Shaping a minibinder against a Flavobacterium adhesin head protein

Our target comes from a Flavobacterium auto-transporter adhesin head GIN domain-containing protein: MKVLFILFSLFMFTGIHSQTNEPAFFLDGNFVHKNALANFDVNEIKDINVIKDTITIETVNYTGRIMITSKNPKDVNLMSLNDIKNKFTKSKSKKFLFILNGVVILKDVGTYKIDEKYIFKADVINSDSIENLKDTDLDIISILTKNKENTEPKMLIRGSNISDSLKPE

We start from this 84-residue minibinder: SLLEEVEKELKKLVEEYEKEVAEGAENLSPEEYRKKAKKVLERLMAKANKLLDKIQDGVYTLREAAGVIRVYLEFADLEEEVNQ

Backbone model:
């Protein structure tokens, strides 16, 4: 819990500073991008070890290593967003973008990974529902993880629908 | 806002592409024109991607980012045309 909060703070911090000051991230001994860890199920983390020694990986210098061990490494199947689109949706469009937990992914799409069992659902949203994107022939791939917001029971009030908060605006 | 600034700068890059590619185009063969267009587009796409770095770490809904997305799709369409 407290160690996980530090991990989130590191992601926010590195988003503000140059990449030359970032640590290298490892999941079960494999070098991974921070965007894969930002969407990893925190309940599947067994241990986090921080090593402050500088390390060089393929000509890039990192200020240290964050070593994450999962509870069940053999059950982890990190999927790219494109793999999720191809496996769980019927999208055939050549133009598509990803929304992850309601947040649009504008760049570095290939660096995002989600463990297959942590995927709550994946849907295709018609771009015509968004006024500024009408007639773009764009498939919008909406992916939800099994985080607390998406999986908590919602109160059903007669005559109301409070489950629409994750739709495109 | 930062999104509006980036959208505005991306629109300027699209205009710069159109202007630069058209300059002297009447003196070019179809093959020379395509080669020029590819070179100009590659340079301007690099600038567009650097502009996106300014907003990449932001948390935006689809509606908030729609303007930036639409302009960036214009670049994607140009790239497809140039490479066909």
């Amino acid at each position: 819990m407290k160690v996980l909060f530090i991990l989130f703070s590191l992601f926010m911090f590195t988003g503000i500073h140059s990449q030359t000051n970032e640590p290298a991230f490892f999941l079960d001994g494999n070098f991974v991008h921070k965007n894969a860890l930002a969407n990893f199920d925190v309940n599947e983390i067994k241990d986090i070890n921080v090593i402050k020694d500088t390390i060089t990986i393929e000509t890039v210098n990192y200020t240290g290593r964050i070593m994450i061990t999962s509870k069940n490494p053999k059950d982890v199947n990190l999927m790219s967003l494109n793999d999720i689109k191809n496996k769980f949706t019927k999208s055939k469009s050549k133009k598509f973008l990803f929304i992850l937990n309601g947040v649009v992914i504008l760049k570095d799409v290939g660096t995002y990974k989600i463990d297959e069992k942590y995927i709550f659902k994946a849907d295709v949203i018609n771009s015509d529902s968004i006024e500024n994107l009408k007639d773009t022939d764009l498939d919008i791939i909406s992916i939800l993880t099994k985080n607390k917001e998406n999986t908590e029971p919602k109160m059903l009030i007669r005559g109301s629908n409070i489950s629409d908060s994750l739709k495109p605006e | 806002s930062l999104l509006e600034e980036v959208e505005k700068e991306l629109k300027k890059l699209v205009e710069e592409y159109e202007k630069e590619v058209a300059e002297g185009a009447e003196n070019l063969s179809p093959e020379e024109y395509r080669k020029k267009a590819k070179k100009v587009l590659e340079r301007l796409m690099a600038k567009a991607n650097k502009l996106l770095d300014k907003i990449q770490d932001g948390v935006y809904t689809l509606r908030e980012a729609a303007g930036v997305i639409r302009v960036y799709l214009e670049f994607a369409d140009l790239e497809e045309e140039v490479n066909q």

Let's look at the site. The binder's third helix lays Leu62, Ala66, Ile69 and Leu73 across a largely hydrophobic target surface that includes Leu97, Ile99, Ile130, Leu133, Leu138 and Ile140. Around it, binder Asp53 and Asp77 form salt bridges with target Lys107 and Lys95, respectively. Every structure and outcome here is a computational prediction, with no assay behind it.

Each candidate modifies the best design so far, which we call the reference.

We begin with L62M/I69M. If these replacements were made, binding would probably be compromised. Binder Leu62 and Ile69 both rest on the hydrophobic surface, sharing target Leu133, and with methionines there no reliable pose emerges. Flexible chains may fit less snugly than branched ones. The start remains our reference.

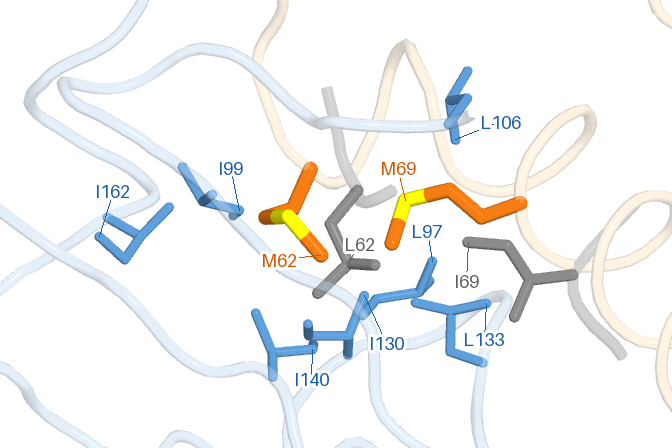
L62M/I69M near target Leu97, Ile99 and Leu133, with old side chains gray, new ones orange and target residues blue. The close-ups each come from a single predicted structure, whose polar contacts are dashed; the text goes by what most predictions agree on, which may be fewer bonds.

Now D57G/R63N/Y72L on the binder: predicted binding goes up, and this becomes the reference. Position 57 has no lasting contact either way. Asn63 grazes target Ile130 and Asn132, while Leu72 brushes target Leu7, Leu10 and Leu106, where tyrosine had no steady partner. The pose shifts, bringing binder Met45 against target Leu10 and Phe13. We cannot credit any one replacement.

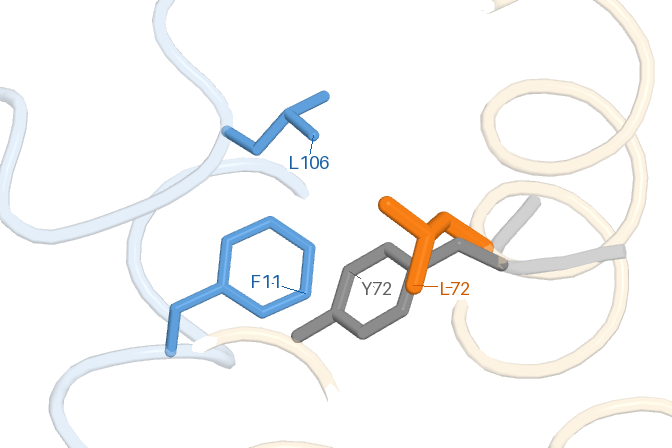
Y72L near target Phe11 and Leu106, with the old binder laid onto the new pose.

L62I/L72M is predicted to make the binder more potent than the reference, so both carry forward. Ile62 keeps leucine's partners and adds target Leu97 and Leu133. Met72 trades glancing contacts for packing against target Phe11, though binder Met45 loses target Phe13. Fuller hydrophobic contact at either position could explain the gain.

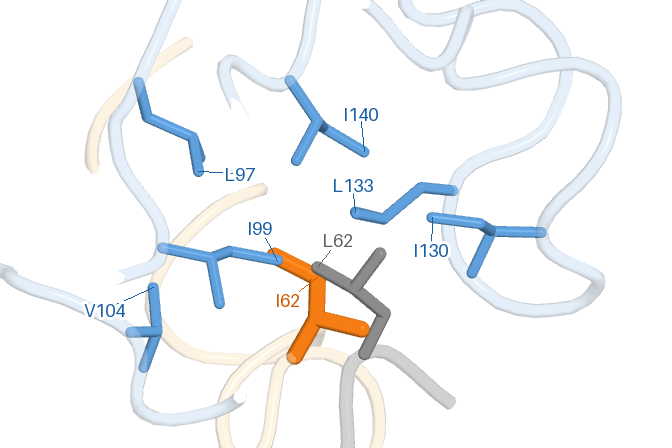
L62I among target Leu97, Ile99, Val104, Ile130, Leu133 and Ile140.

If we made M45H/N49L, binding would probably weaken, so the reference stays. The more polar His45 gives up methionine's contact with target Leu10, and Leu49 only skims target Lys107. Binder Ala46 also leaves target Ile16, suggesting that the second helix loses useful packing.

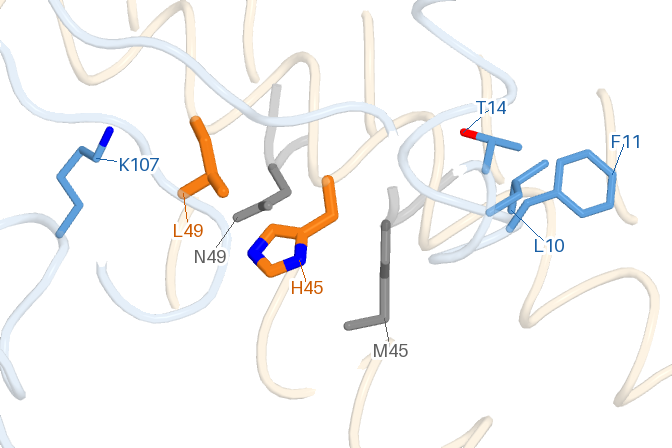
M45H/N49L with target Leu10, Phe11, Thr14 and Lys107.

With A66N/R70Q, computed binding falls far below the reference. Binder Ala66 sits against target Asn132 and Leu133, while Arg70 hydrogen-bonds to the target backbone and pairs with its Asp135. The candidate has no dependable pose. Crowding at 66, loss of charge at 70, or both may be responsible.

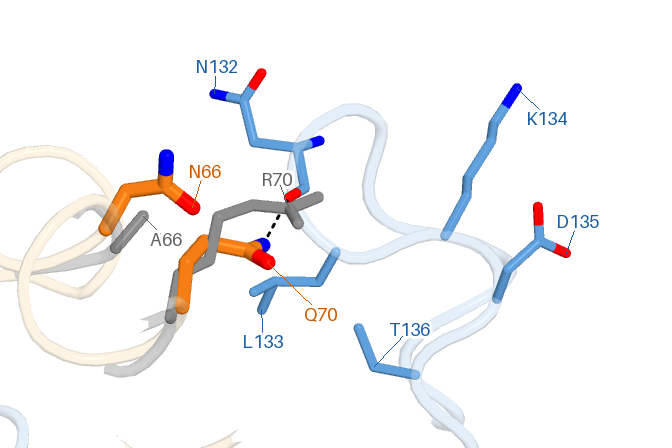
A66N/R70Q beside the target stretch from Asn132 to Thr136.

A46V/Q56N/I69D is expected to leave the binder far less potent, and we set it aside. In the reference, Ala46 touches target Ile16, Gln56 touches target Asp108, and Ile69 nestles among target Leu97, Leu106 and Leu133. Burying a charge among leucines is a likely problem, but with three replacements and no trustworthy pose, that remains an inference.

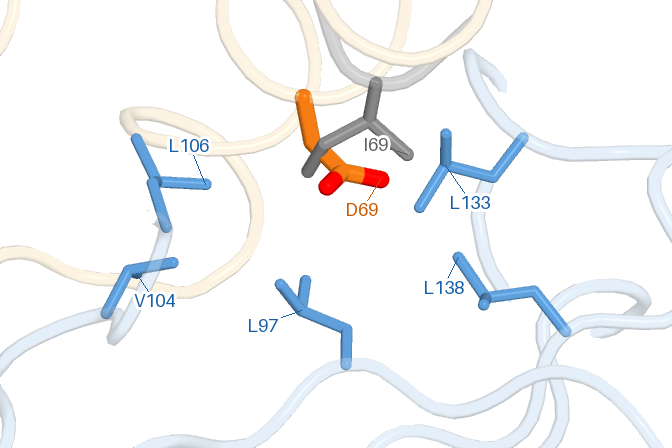
I69D among target Leu97, Leu106 and Leu133.

If A65L alone were made, binding would probably improve, and it joins the reference. Alanine touches target Leu106, whereas the longer leucine reaches target Val104, and the binder repositions. Its Leu52 now meets target Leu106, and its Gln56 hydrogen-bonds to the target backbone at Val104 and Leu106. These gains apparently outweigh lost packing at binder Ala46 and Val59 and a lost backbone hydrogen bond from binder Tyr60.

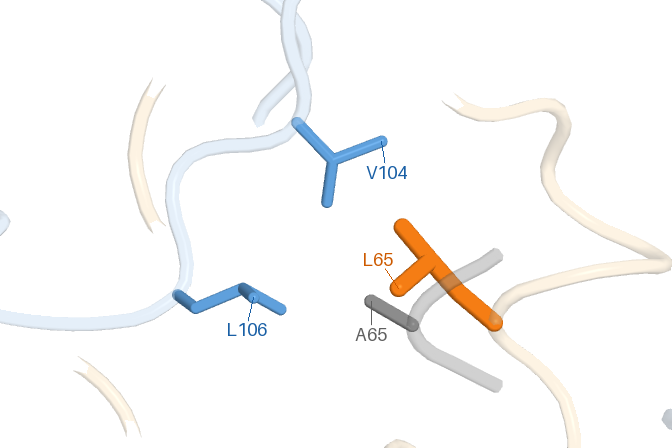
A65L beside target Val104 and Leu106.

Next, N63S/L65F: predicted binding drops steeply against the reference. The shorter Ser63 loses asparagine's hydrogen bond to target Asn132. Phe65 touches target Leu106 as well as Val104, but the pose moves and binder Asn49 loses its bond to target Lys107. The ring's extra contact seems not to repay those losses.

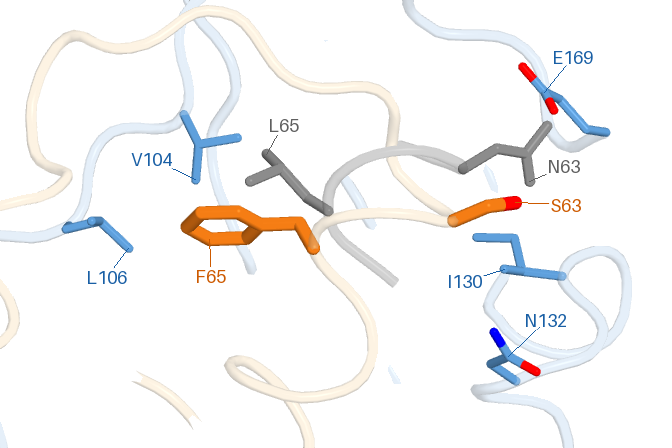
N63S/L65F with target Val104, Leu106 and Asn132.

I69F/R70P is modelled as far less potent than the reference, with no convincing pose. Phenylalanine may be too bulky where Ile69 meets target Leu97 and Leu133. Proline cannot make arginine's hydrogen bond to the backbone of target Asn132, and it tends to disrupt helices. Either could suffice.

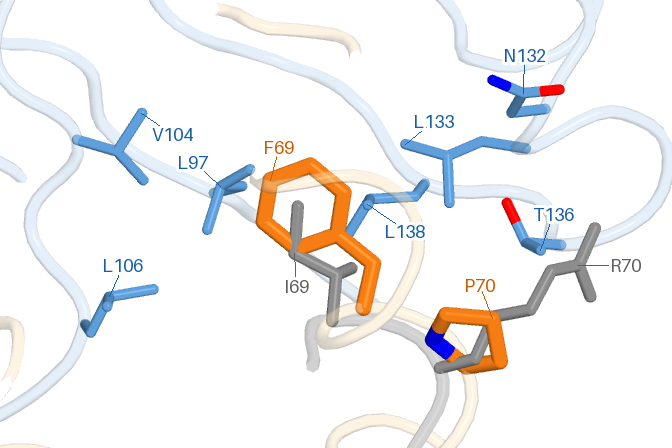
I69F/R70P laid onto the earlier design's pose, near target Leu97, Asn132 and Leu133.

If we made I62H/D77N, binding would probably suffer badly, so neither is kept. His62 retains isoleucine's neighbours, target Ile99, Ile130 and Ile140, but puts a polar ring among them. Asn77 reduces the salt bridge with target Lys95 to a hydrogen bond. The partners are unchanged, so poorer chemical matching is the likely cost.

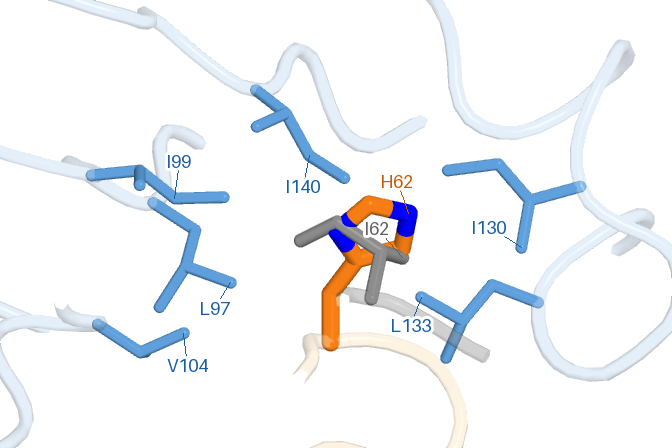
I62H among target Ile99, Ile130 and Ile140.

Q56S on the binder: predicted binding is down against the reference. Glutamine hydrogen-bonds to the target backbone at Val104, Leu106 and Lys107. Serine keeps only packing against that lysine, and binder Leu52 loses target Leu106. Although polar, serine appears too short to make those bonds.

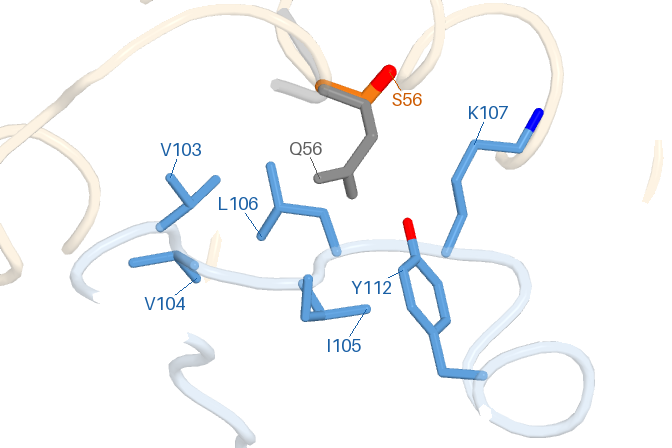
Q56S beside the target stretch from Val103 to Lys107.

L52V/I69F is expected to render the binder far less potent than the reference. Valine shortens a side chain that leans on target Leu106 and Lys107, and Phe69 again brings bulk where isoleucine meets target Leu97 and Leu133. Neither Phe69 candidate has a reliable pose, which casts suspicion on the ring without isolating it.

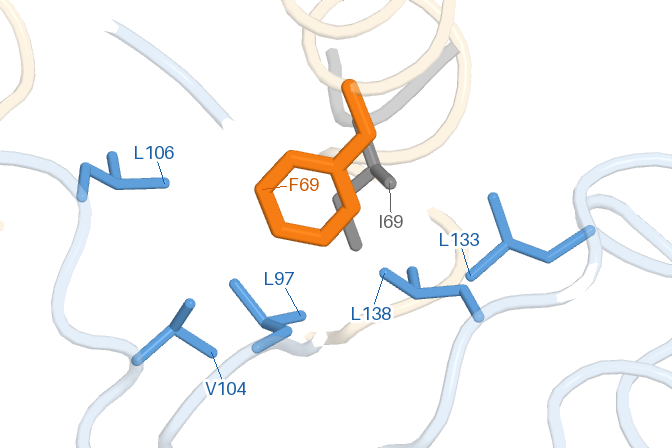
I69F among target Leu97, Leu106 and Leu133.

If L52I/D53W were made, binding would probably be severely compromised, so the reference holds. Ile52 keeps target Leu106 but loses Lys107. Trp53 still lies against that lysine but cannot form aspartate's salt bridge, and binder Asn49 loses its bond there too. Together, this suggests a loosened grip on target Lys107.

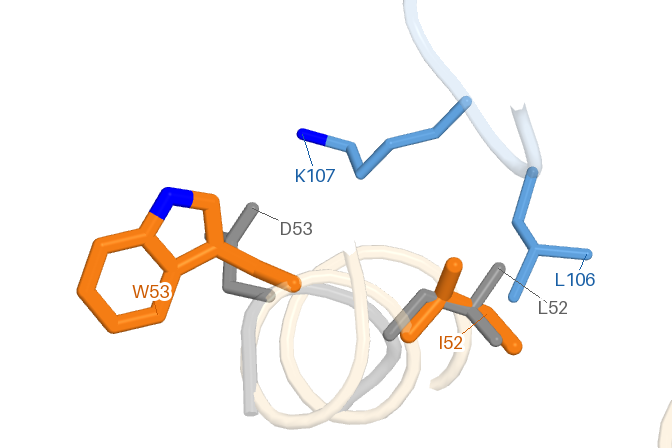
L52I/D53W beside target Leu106 and Lys107.

With I69T alone, computed binding is far below the reference. Thr69 still touches target Leu133 but no longer reaches Leu97. Threonine is branched like isoleucine, yet smaller and polar, so this position seems to need both reach and hydrophobicity.

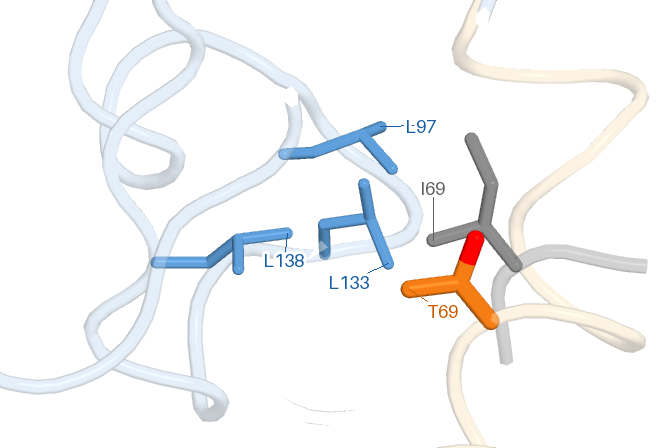
I69T with target Leu97, Leu133 and Leu138.

I62L/A76W is predicted to make the binder more potent, giving us a new reference. Leu62 keeps the same partners as isoleucine. Where Ala76 hardly reaches target Lys95, tryptophan lies against both Lys95 and Phe96. The pose shifts, and binder Asn63 gains packing and a backbone bond at target Asn132. The broad ring plausibly helps, though it is not tested alone.

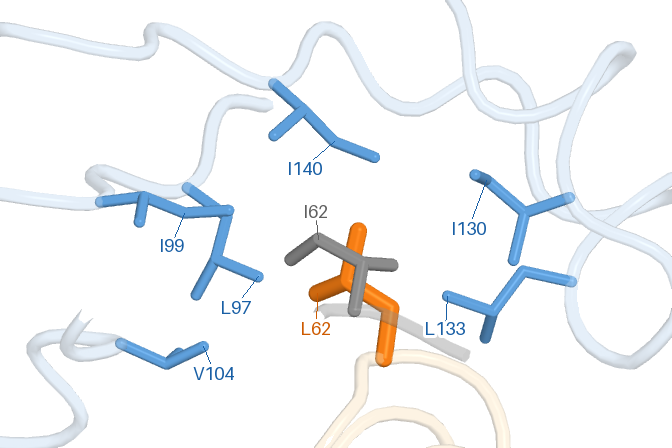
I62L among target Ile99, Ile130 and Ile140.

If V59I were made, binding would probably be about the same, and we keep valine. This binder loop residue only grazes target Lys167 and Glu169. The pose shifts, but isoleucine finds no steady partner, suggesting that its extra carbon has little to offer.

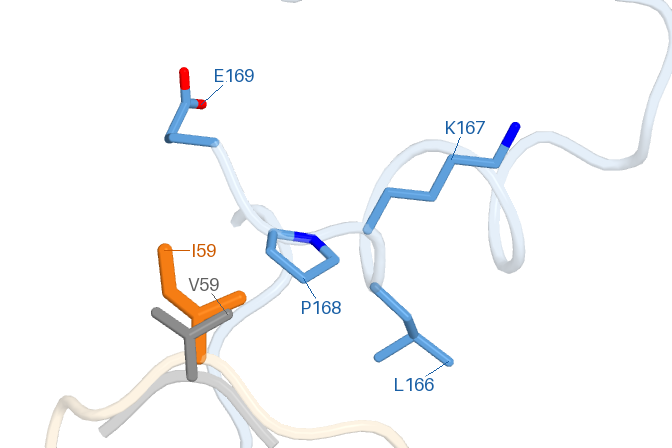
V59I near the target stretch from Leu166 to Glu169.

Our best design therefore carries D57G/R63N/A65L/Y72M/A76W, with position 62 back at leucine. It has a confidently modelled interface and is predicted to bind far better than the start: SLLEEVEKELKKLVEEYEKEVAEGAENLSPEEYRKKAKKVLERLMAKANKLLDKIQGGVYTLNELAGVIRVMLEFWDLEEEVNQ

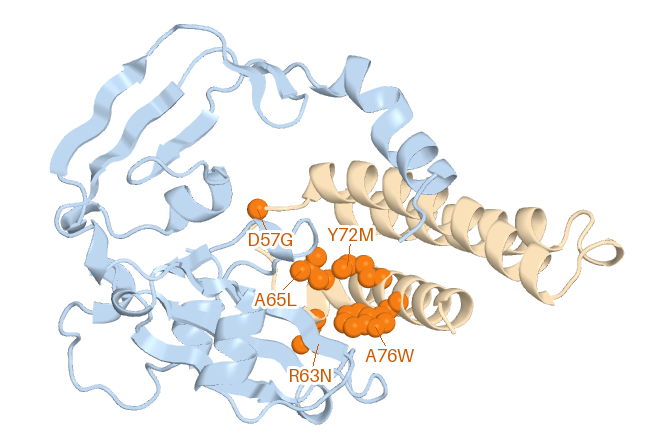
The final complex, with the target pale blue, the binder pale orange and side chains that differ from the start as orange spheres.

So what does this target want? The predictions favor a hydrophobic face on the binder's third helix: leucine or isoleucine at 62, leucine at 65 against target Val104, and isoleucine at 69 against target Leu97 and Leu133. Met72, Leu73 and Trp76 extend that face, with a small Ala66 within it, although their separate contributions are unresolved.

Around that face, they favor a long polar Gln56 that reaches the target backbone. With less certainty, because these positions change only alongside others, they favor binder Leu52 and Asp53 at target Lys107, Asp77 at target Lys95, and Asn63 and Arg70 along the target loop around Asn132.

They argue against shortening binder Gln56 or putting a small polar residue at 69. The combined replacements also advise caution with polar residues at 62, aromatic rings at 65 or 69, proline within the helix, and anything that removes the flanking salt bridges.